# Substitutions in a nanobody modelled against an ArnR1-like winged helix-turn-helix protein

The starting design was a 117-residue nanobody (VHH), modelled across the helices and strands of an ArnR1-like winged helix-turn-helix domain-containing protein from Nitrososphaerota. All structures were predicted, and every effect on binding was a computed judgement of the interface rather than a measurement.

Target sequence: MTPQTKDMQVLGIMHQGANTFDKIQRNLKIDSKELDSILQQLEKRDLIKVIQKQGMFGPKIEIYSTDKGFKEYYS

Starting design: EVQLVESGGGLVQPGGSLTLSCAASGFTLGSYHNAWYRQAPGKKRELVAFITRAGGTDYMDSVKGRFTISRDNAKNSVYLQMNSLRAEDTAVYYCAAIDIKTQSFSWGQGTLVTVSS

Backbone model:
């Protein structure tokens, strides 16, 4: 049994619908600095994309896996 | 005391160019996502452009190819280069710094851009 790496665990929970920092953090119980570093690295690798949207309470930031991120997770 | 101060707005003719600047004090701008929003009279504030901490950029469709967001971490500033300006670009432009962890937005006071012949 090979443990999933932290970056793949982040992508996995995002594929299940966690699209904000807080949701990802709560589901993985990962500290803020480590998650922040993982998200920056995933963005640089083009595995996630940061989206600004108009939300009900003003603008909000959401984070989504790209097609490449989805493919790499299931590879 | 976090402050964002926009500058560079003014009156410009259609087809002209302006560079907006946003200087941050009391915090490191590059530790946040940065954005430019605009608000025309009687309209909702709308996203114009943003730049992530990792350097990824995105733009609203109507400004793609005309506007460029950039950040200079040494000057603790973010910029919006606006080319080929149109009357519909007339608005107050706001700089924002966004903490992705908390979804907290810090806003500047705005700078007016008027595009008129």
């Amino acid at each position: 049994m090979t443990p999933q790496t932290k970056d793949m665990q982040v992508l996995g929970i995002m594929h299940q619908g966690a699209n904000t920092f807080d949701k990802i953090q709560r589901n993985l119980k990962i500290d803020s600095k480590e998650l922040d570093s993982i998200l920056q690295q995933l963005e640089k690798r083009d595995l996630i994309k940061v989206i600004q949207k108009q939300g009900m309470f003003g603008p909000k930031i959401e984070i989504y896996s790209t097609d490449k991120g989805f493919k790499e997770y299931y590879s | 005391e976090v402050q964002l101060v926009e500058s560079g707005g003014g009156l410009v003719q259609p087809g002209g160019s302006l560079t907006l600047s946003c200087a941050a004090s009391g915090f490191t701008l590059g530790s946040y996502h940065n954005a430019w929003y605009r608000q025309a009279p009687g309209k909702k504030r709308e996203l114009v452009a943003f730049i992530t901490r990792a350097g990824g950029t995105d733009y609203m469709d109507s400004v793609k190819g005309r506007f460029t967001i950039s950040r200079d971490n040494a000057k603790n500033s973010v910029y919006l280069q606006m080319n080929s300006l149109r009357a519909e670009d007339t608005a107050v432009y706001y700089c924002a710094a966004i903490d992705i962890k908390t979804q907290s937005f810090s806003w500047g006071q705005g700078t007016l851009v008027t595009v008129s012949s």

Numbering runs sequentially along each chain, not by an antibody scheme, and residues belong to the binder unless labelled as the target's.

Target I61, on a strand, was surrounded by H33 of CDR1 and by I98, I100 and Q103 of CDR3, with Q103 also hydrogen bonding to its backbone. I100 additionally reached target I63, K101 lay against target F21, and F105 met target P59. In CDR2, F50 covered target V50 and Q52, T52 hydrogen bonded to target E43, R53 formed a salt bridge with target D36, and A54 rested on target E43 and K44. Framework residues Y37 and L47 both contacted target Q52, the tyrosine through a hydrogen bond.

(1) D58M in CDR2 and F105P in CDR3 were together expected to reduce affinity relative to the starting design. D58 had only grazed target K49, whereas F105 had rested on target P59. The variant could not be placed reliably, leaving its contacts unknown. Proline removes the aromatic ring and restricts the backbone, either of which may have unsettled CDR3, but the two substitutions were not tested apart.

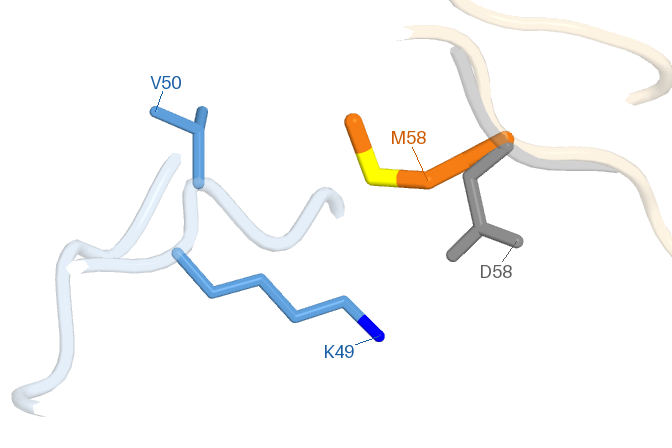
D58M near target K49 and V50, with the variant laid onto the earlier pose, the old side chain in gray, the new one in orange and target residues in blue. Only one of the repeated predictions is pictured each time, with dashes for its possible hydrogen bonds; only those that persist from model to model count as bonds in the text.

(2) K101A in CDR3 was expected to reduce affinity sharply. K101 had lain against F21 on a target helix, and the alanine design had no dependable pose. Although lysine is charged at its tip, its long hydrocarbon stem can cover an aromatic ring. Alanine probably lacked the reach to do so.

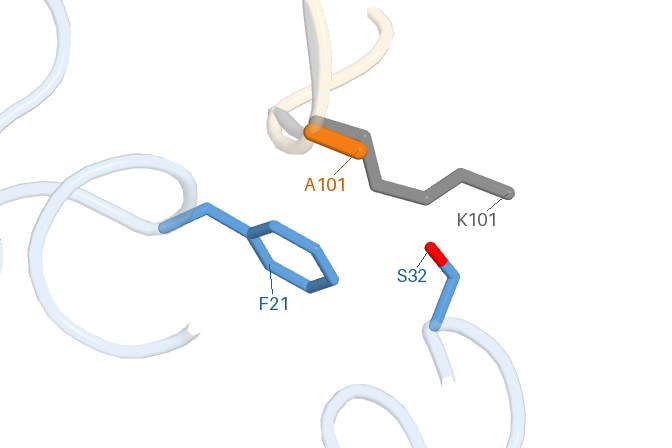
K101A with target F21 and S32.

(3) The CDR2 pair T52F and D58S was expected to reduce affinity greatly. T52 had hydrogen bonded to target E43 while fitting against both that residue and target V50, whereas D58 had made only marginal contact with target K49. The new binding arrangement was uncertain. Phenylalanine has no hydroxyl to offer a glutamate and may have crowded the site, though a contribution from D58S could not be excluded.

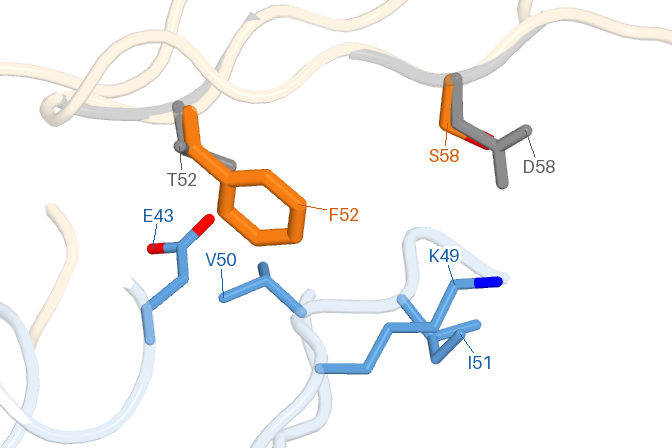
T52F and D58S laid onto the earlier pose, with target E43, K49, V50 and I51.

(4) T52V, made alone in CDR2, was expected to reduce affinity by a wide margin. No reliable pose emerged, but the chemistry was informative. Valine is nearly the same shape as threonine, with a methyl in place of the hydroxyl. The result therefore suggested that the hydrogen bond to target E43 mattered beyond simply filling the space beside target V50, a reading that also fitted the phenylalanine in design 3.

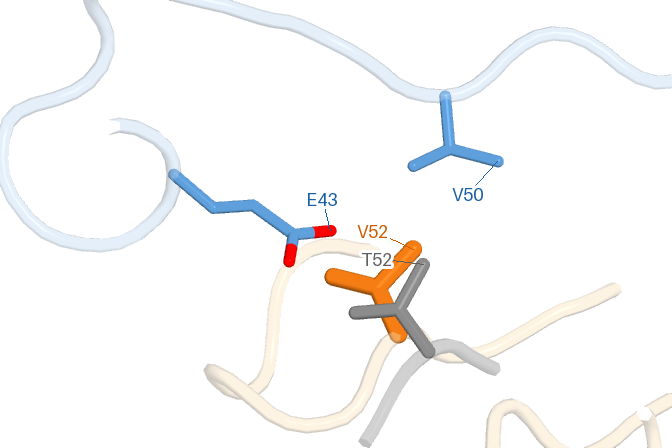
T52V beside target E43 and V50.

(5) Combining H33D in CDR1 with I100G in CDR3 gave a large expected reduction in affinity. Both original side chains had touched target I61, and I100 had also reached target I63. The variant's contacts could not be established. Glycine would strip cover from these nonpolar residues and loosen the loop, while aspartate would bring a charge close to them, so either substitution could have been responsible.

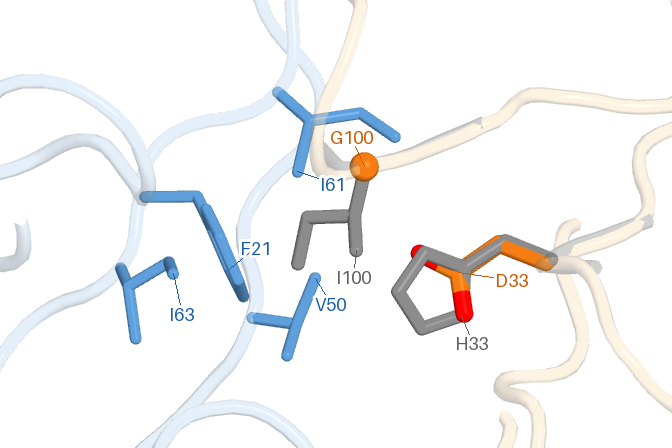
I100G and H33D laid onto the earlier pose, with target F21, V50, I61 and I63.

(6) A35V, at the end of CDR1, was expected to reduce affinity severely. A35 had merely brushed target Q52, yet the valine design could not be positioned with confidence. Light contact need not mean spare room: a branched side chain may have crowded target Q52 or displaced neighbouring binder residues.

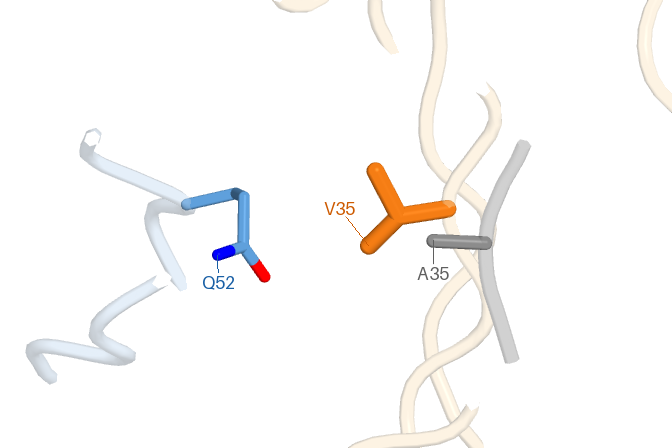
A35V next to target Q52.

(7) A35H in CDR1 with I98T in CDR3 was expected to reduce affinity. A35 had sat at the edge of target Q52 and I98 against target I61, and neither replacement could be located reliably. Added bulk at 35 and a smaller, more polar residue at 98 were both plausible costs. The loss was milder than with A35V, however, so size at 35 was unlikely to be the whole explanation.

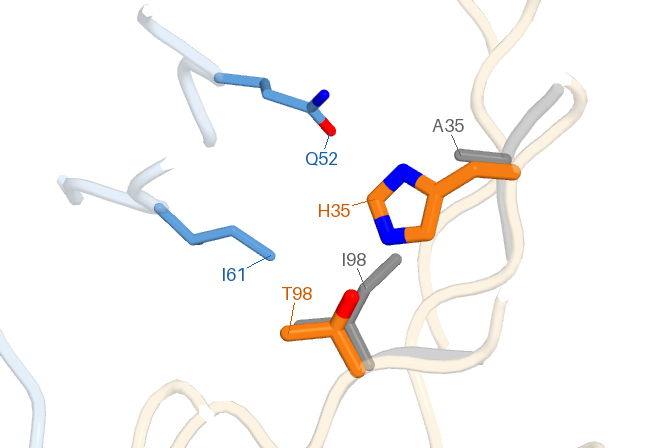
I98T and A35H with target Q52 and I61.

(8) A design carrying A35M in CDR1 and K101I in CDR3 was expected to reduce affinity steeply. It yielded no trustworthy pose. Methionine enlarged the small residue near target Q52, while isoleucine replaced the flexible lysine on target F21 with a shorter, branched, uncharged chain. Both positions had proved sensitive to single substitutions, so the loss could not be assigned to one.

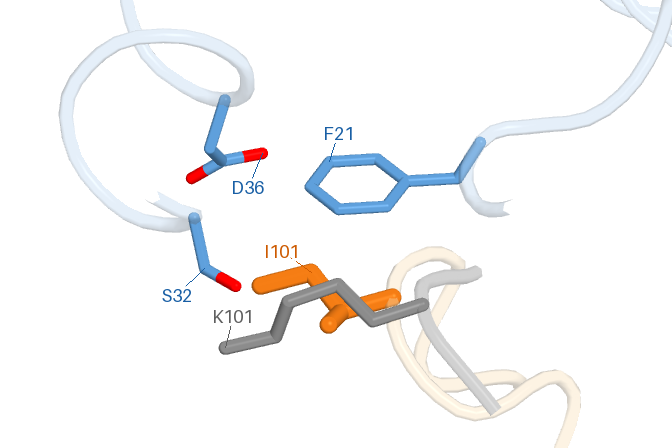
K101I with target F21, S32 and D36.

(9) R53S in CDR2 and T102G in CDR3 were together expected to enhance affinity, and this design replaced the start as the best design so far. The salt bridge from R53 to target D36 gave way to faint contacts between S53 and target D36 and Q40. T102 had made no consistent contact, and G102 only skimmed target I61. Elsewhere, K101 gained a hydrogen bond to target S32, while Q103 lost its hydrogen bond and packing with target I61. These contacts did not readily explain the gain. Glycine may have let CDR3 turn more easily, but neither substitution was isolated.

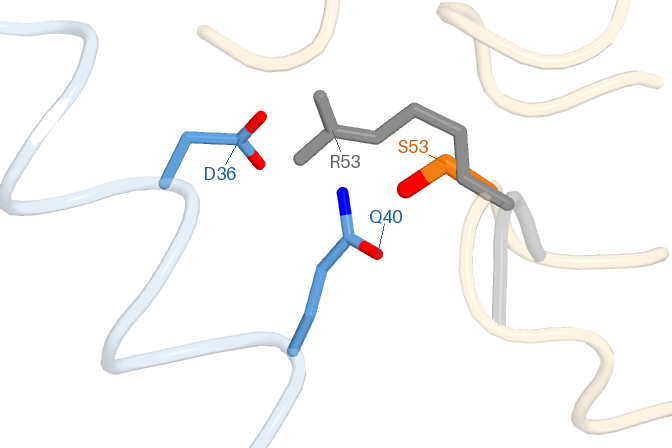
R53S with target D36 and Q40.

(10) D99R and I100L, added to CDR3 of design 9, were expected to enhance affinity, and both were carried forward. Position 99 had no persistent target contact before or after. I100, which in design 9 lay against target F21 and D36, became a leucine spanning target F21 and I61. K101 gained a hydrogen bond to target Q25, the G102 backbone gained one to target D22, and Q103 met target K60. Packing was lost between H33 and target I61, F50 and target Q52, and T52 and target V50. Leucine between two nonpolar partners may have seated the loop better, although the charge reversal at 99 could also have contributed.

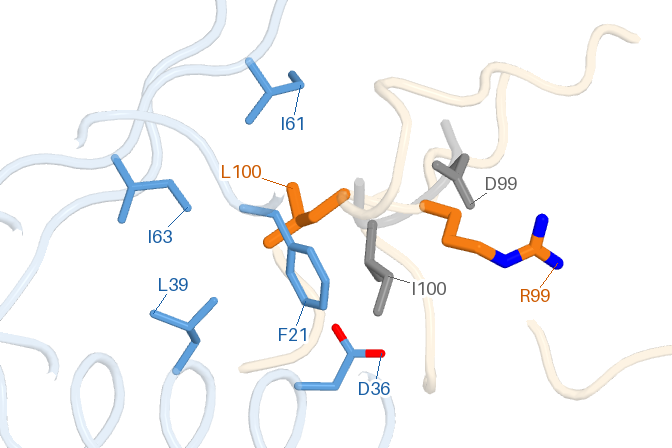
I100L and D99R with target F21, D36, L39, I61 and I63.

(11) L29P in CDR1 was expected to enhance affinity over design 10, making this the best design so far. Neither leucine nor proline engaged the target consistently. T52 recovered its contact with target V50, while H33 lost one with the same residue. Any benefit was presumably indirect, perhaps from proline restricting the shape of CDR1.

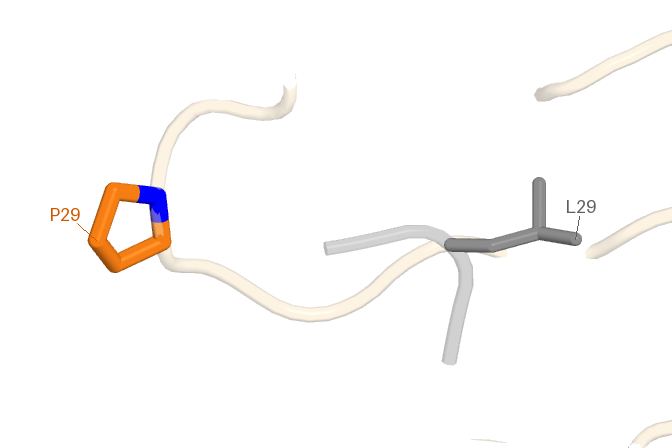
L29P with the old binder laid onto the new pose and no target residue close enough to draw.

(12) The CDR3 substitutions L100Y and F105L were expected to reduce affinity greatly relative to design 11. Y100 kept the contact with target F21 but left target I61, instead reaching target L39, Q40 and V50 and hydrogen bonding to target E43. L105 did not maintain the contacts F105 had made with target P59 and I61. Three hydrogen bonds present in design 11 also disappeared: K101 to target Q25, the G102 backbone to target D22, and Q103 to the backbone of target I61. The tyrosine's wider contacts apparently could not compensate for losses along the rest of the loop.

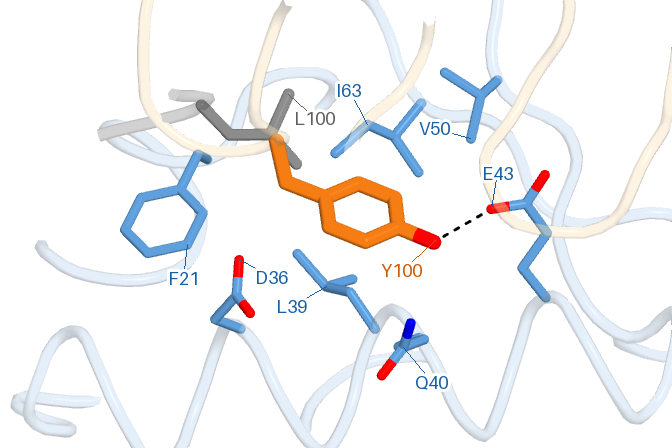
L100Y among target F21, D36, L39, Q40, E43, V50 and I63.

(13) At the same positions, L100T and F105V brought a large expected reduction in affinity. L100 had spanned target F21 and I61, and F105 target P59 and I61, but neither replacement stayed in contact with the target. The binder shifted, and S53 lost a hydrogen bond it had made to target Q40 in design 11. These short, branched side chains probably could not reach the nonpolar surface that anchored CDR3.

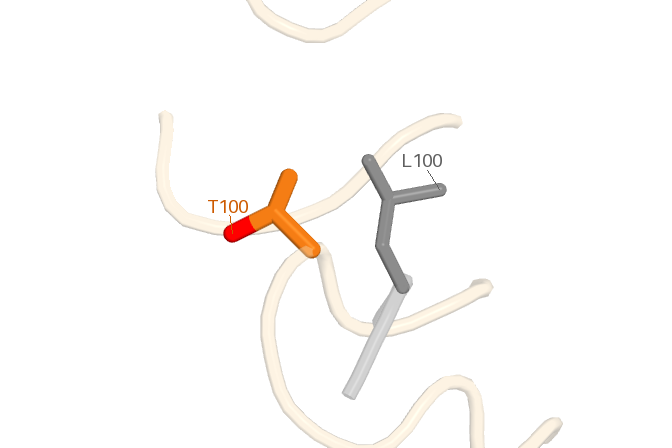
L100T with the old binder laid onto the new pose and no target residue near enough to show.

(14) R99F in CDR3 was expected to reduce affinity. Neither side chain held a stable contact with the target, so contacts did not explain the result. Arginine might have offered longer-range attraction to acidic target residues, or suited a solvent-facing position better than phenylalanine.

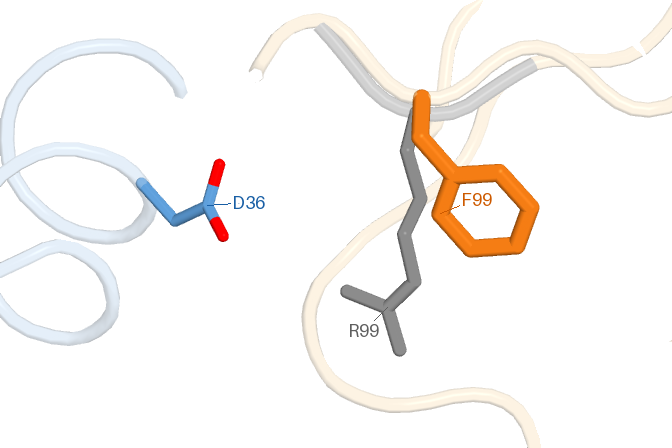
R99F with target D36.

(15) Introducing I98W and K101Y into CDR3 was expected to reduce affinity sharply. I98 had rested on target I61, while K101 had both covered target F21 and hydrogen bonded to target Q25. The variant's placement was too uncertain to interpret. Two bulky rings may have overfilled this part of the interface, and tyrosine, like alanine and isoleucine before it, lacked lysine's flexible reach and charged tip.

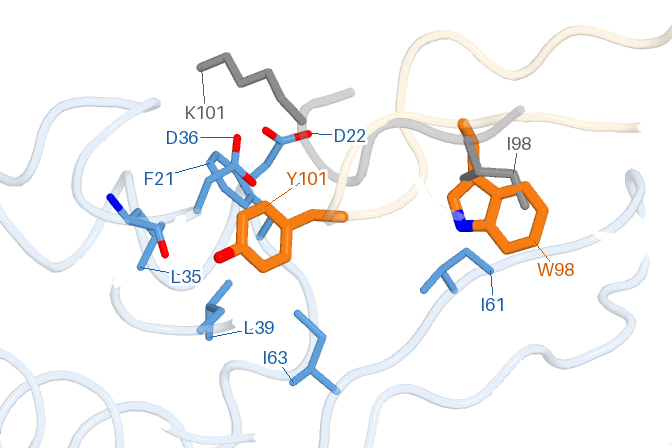
K101Y and I98W laid onto the earlier pose, with target F21, D22, L35, D36, L39, I61 and I63.

(16) S31N in CDR1 and I98Y in CDR3 were jointly expected to reduce affinity. N31 retained the serine's contact with target D36 and added a hydrogen bond to its backbone, and Y98 stayed on target I61. K101 gained packing and a hydrogen bond with target S32, but F50 lost contact with target I61. Extra hydrogen bonds thus did not ensure a better prediction. The tyrosine may have disturbed the cluster around target I61, although its effect was not separated from that of S31N.

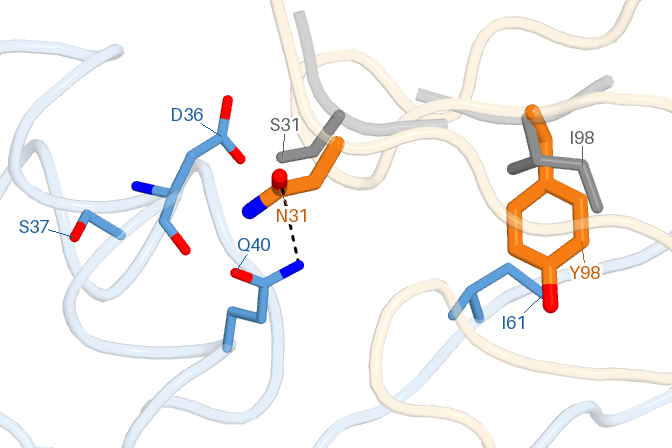
S31N and I98Y with target D36, S37, Q40 and I61.

(17) I98T, this time alone, was expected to reduce affinity. Like isoleucine, the threonine in CDR3 touched target I61, so the difference probably lay in the quality of that contact. Threonine offers less hydrocarbon surface and brings a hydroxyl near a side chain that cannot hydrogen bond with it.

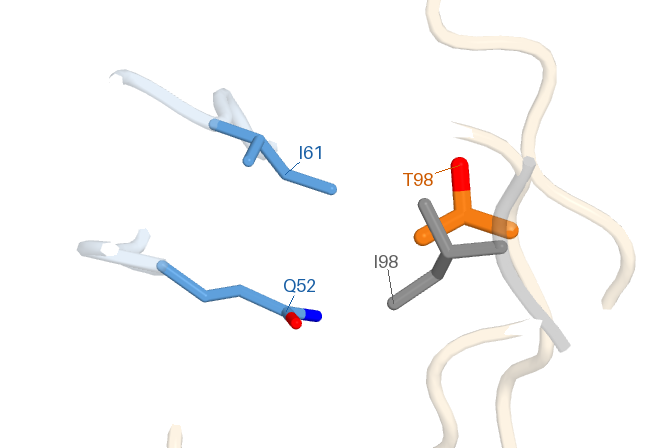
I98T with target Q52 and I61.

(18) G102K and Q103Y in CDR3 were expected to reduce affinity by a large margin. The G102 backbone had hydrogen bonded to target D22, and Q103 had lain against target I61 and bonded to its backbone. No dependable pose was found for the variant. Lysine may have disfavored a turn open to glycine, and tyrosine may have been unable to reproduce the geometry of the glutamine's hydrogen bond.

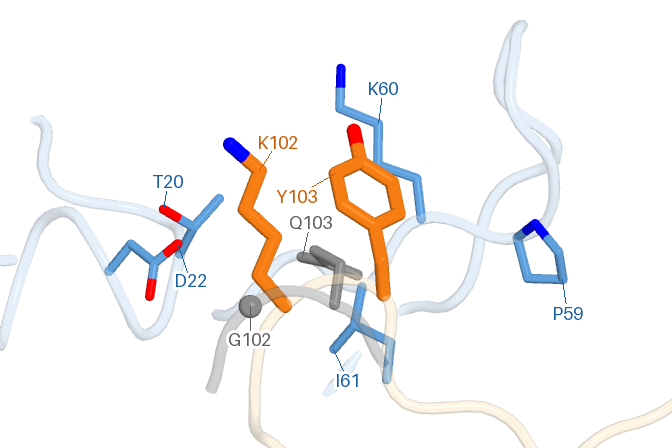
Q103Y and G102K with target T20, D22, P59, K60 and I61.

Design 11 was the best overall. It carried L29P, R53S, D99R, I100L and T102G, had a confidently predicted interface, and was expected to enhance affinity greatly over the start.

Final design: EVQLVESGGGLVQPGGSLTLSCAASGFTPGSYHNAWYRQAPGKKRELVAFITSAGGTDYMDSVKGRFTISRDNAKNSVYLQMNSLRAEDTAVYYCAAIRLKGQSFSWGQGTLVTVSS

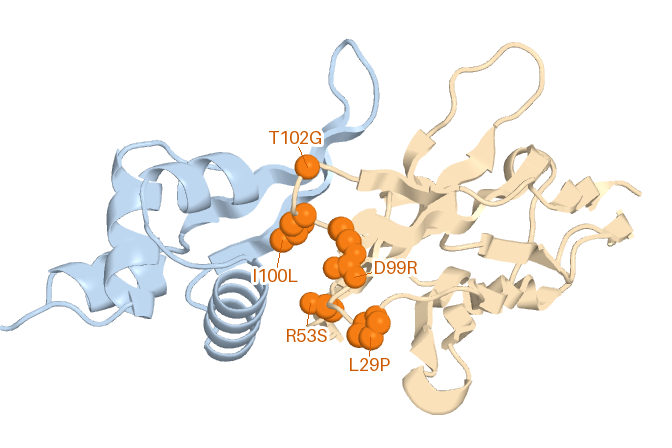
The whole final complex, with the target in pale blue, the binder in pale orange and side chains that differ from the start as orange spheres.

Taken together, the predictions favored well-fitted nonpolar cover over target F21, P59 and I61. Medium-sized aliphatic residues at 98 and 100 supplied it, together with the aromatic rings of F50, F105 and framework W107. Y37, L47 and F50 enclosed target Q52, and A54 rested on target E43 and K44.

Around this core, the predictions favored specific polar partners: threonine at 52 for target E43, tyrosine at 37 for target Q52, and lysine at 101 to lie along target F21 and reach target Q25. Serine at 53, glycine at 102 and glutamine at 103 bonded to target Q40, target D22 and the backbone of target I61, respectively, though none was tested alone. Without steady contact of their own, proline was preferred to leucine at 29 and arginine to phenylalanine at 99.

The predictions argued against enlarging A35, removing the hydroxyl at 52, replacing K101 or placing threonine at 98. On the evidence of paired substitutions only, they also disfavored aromatic residues at 98, 100 or 103, very small residues at 100, lysine at 102, and loss of the aromatic ring at 105.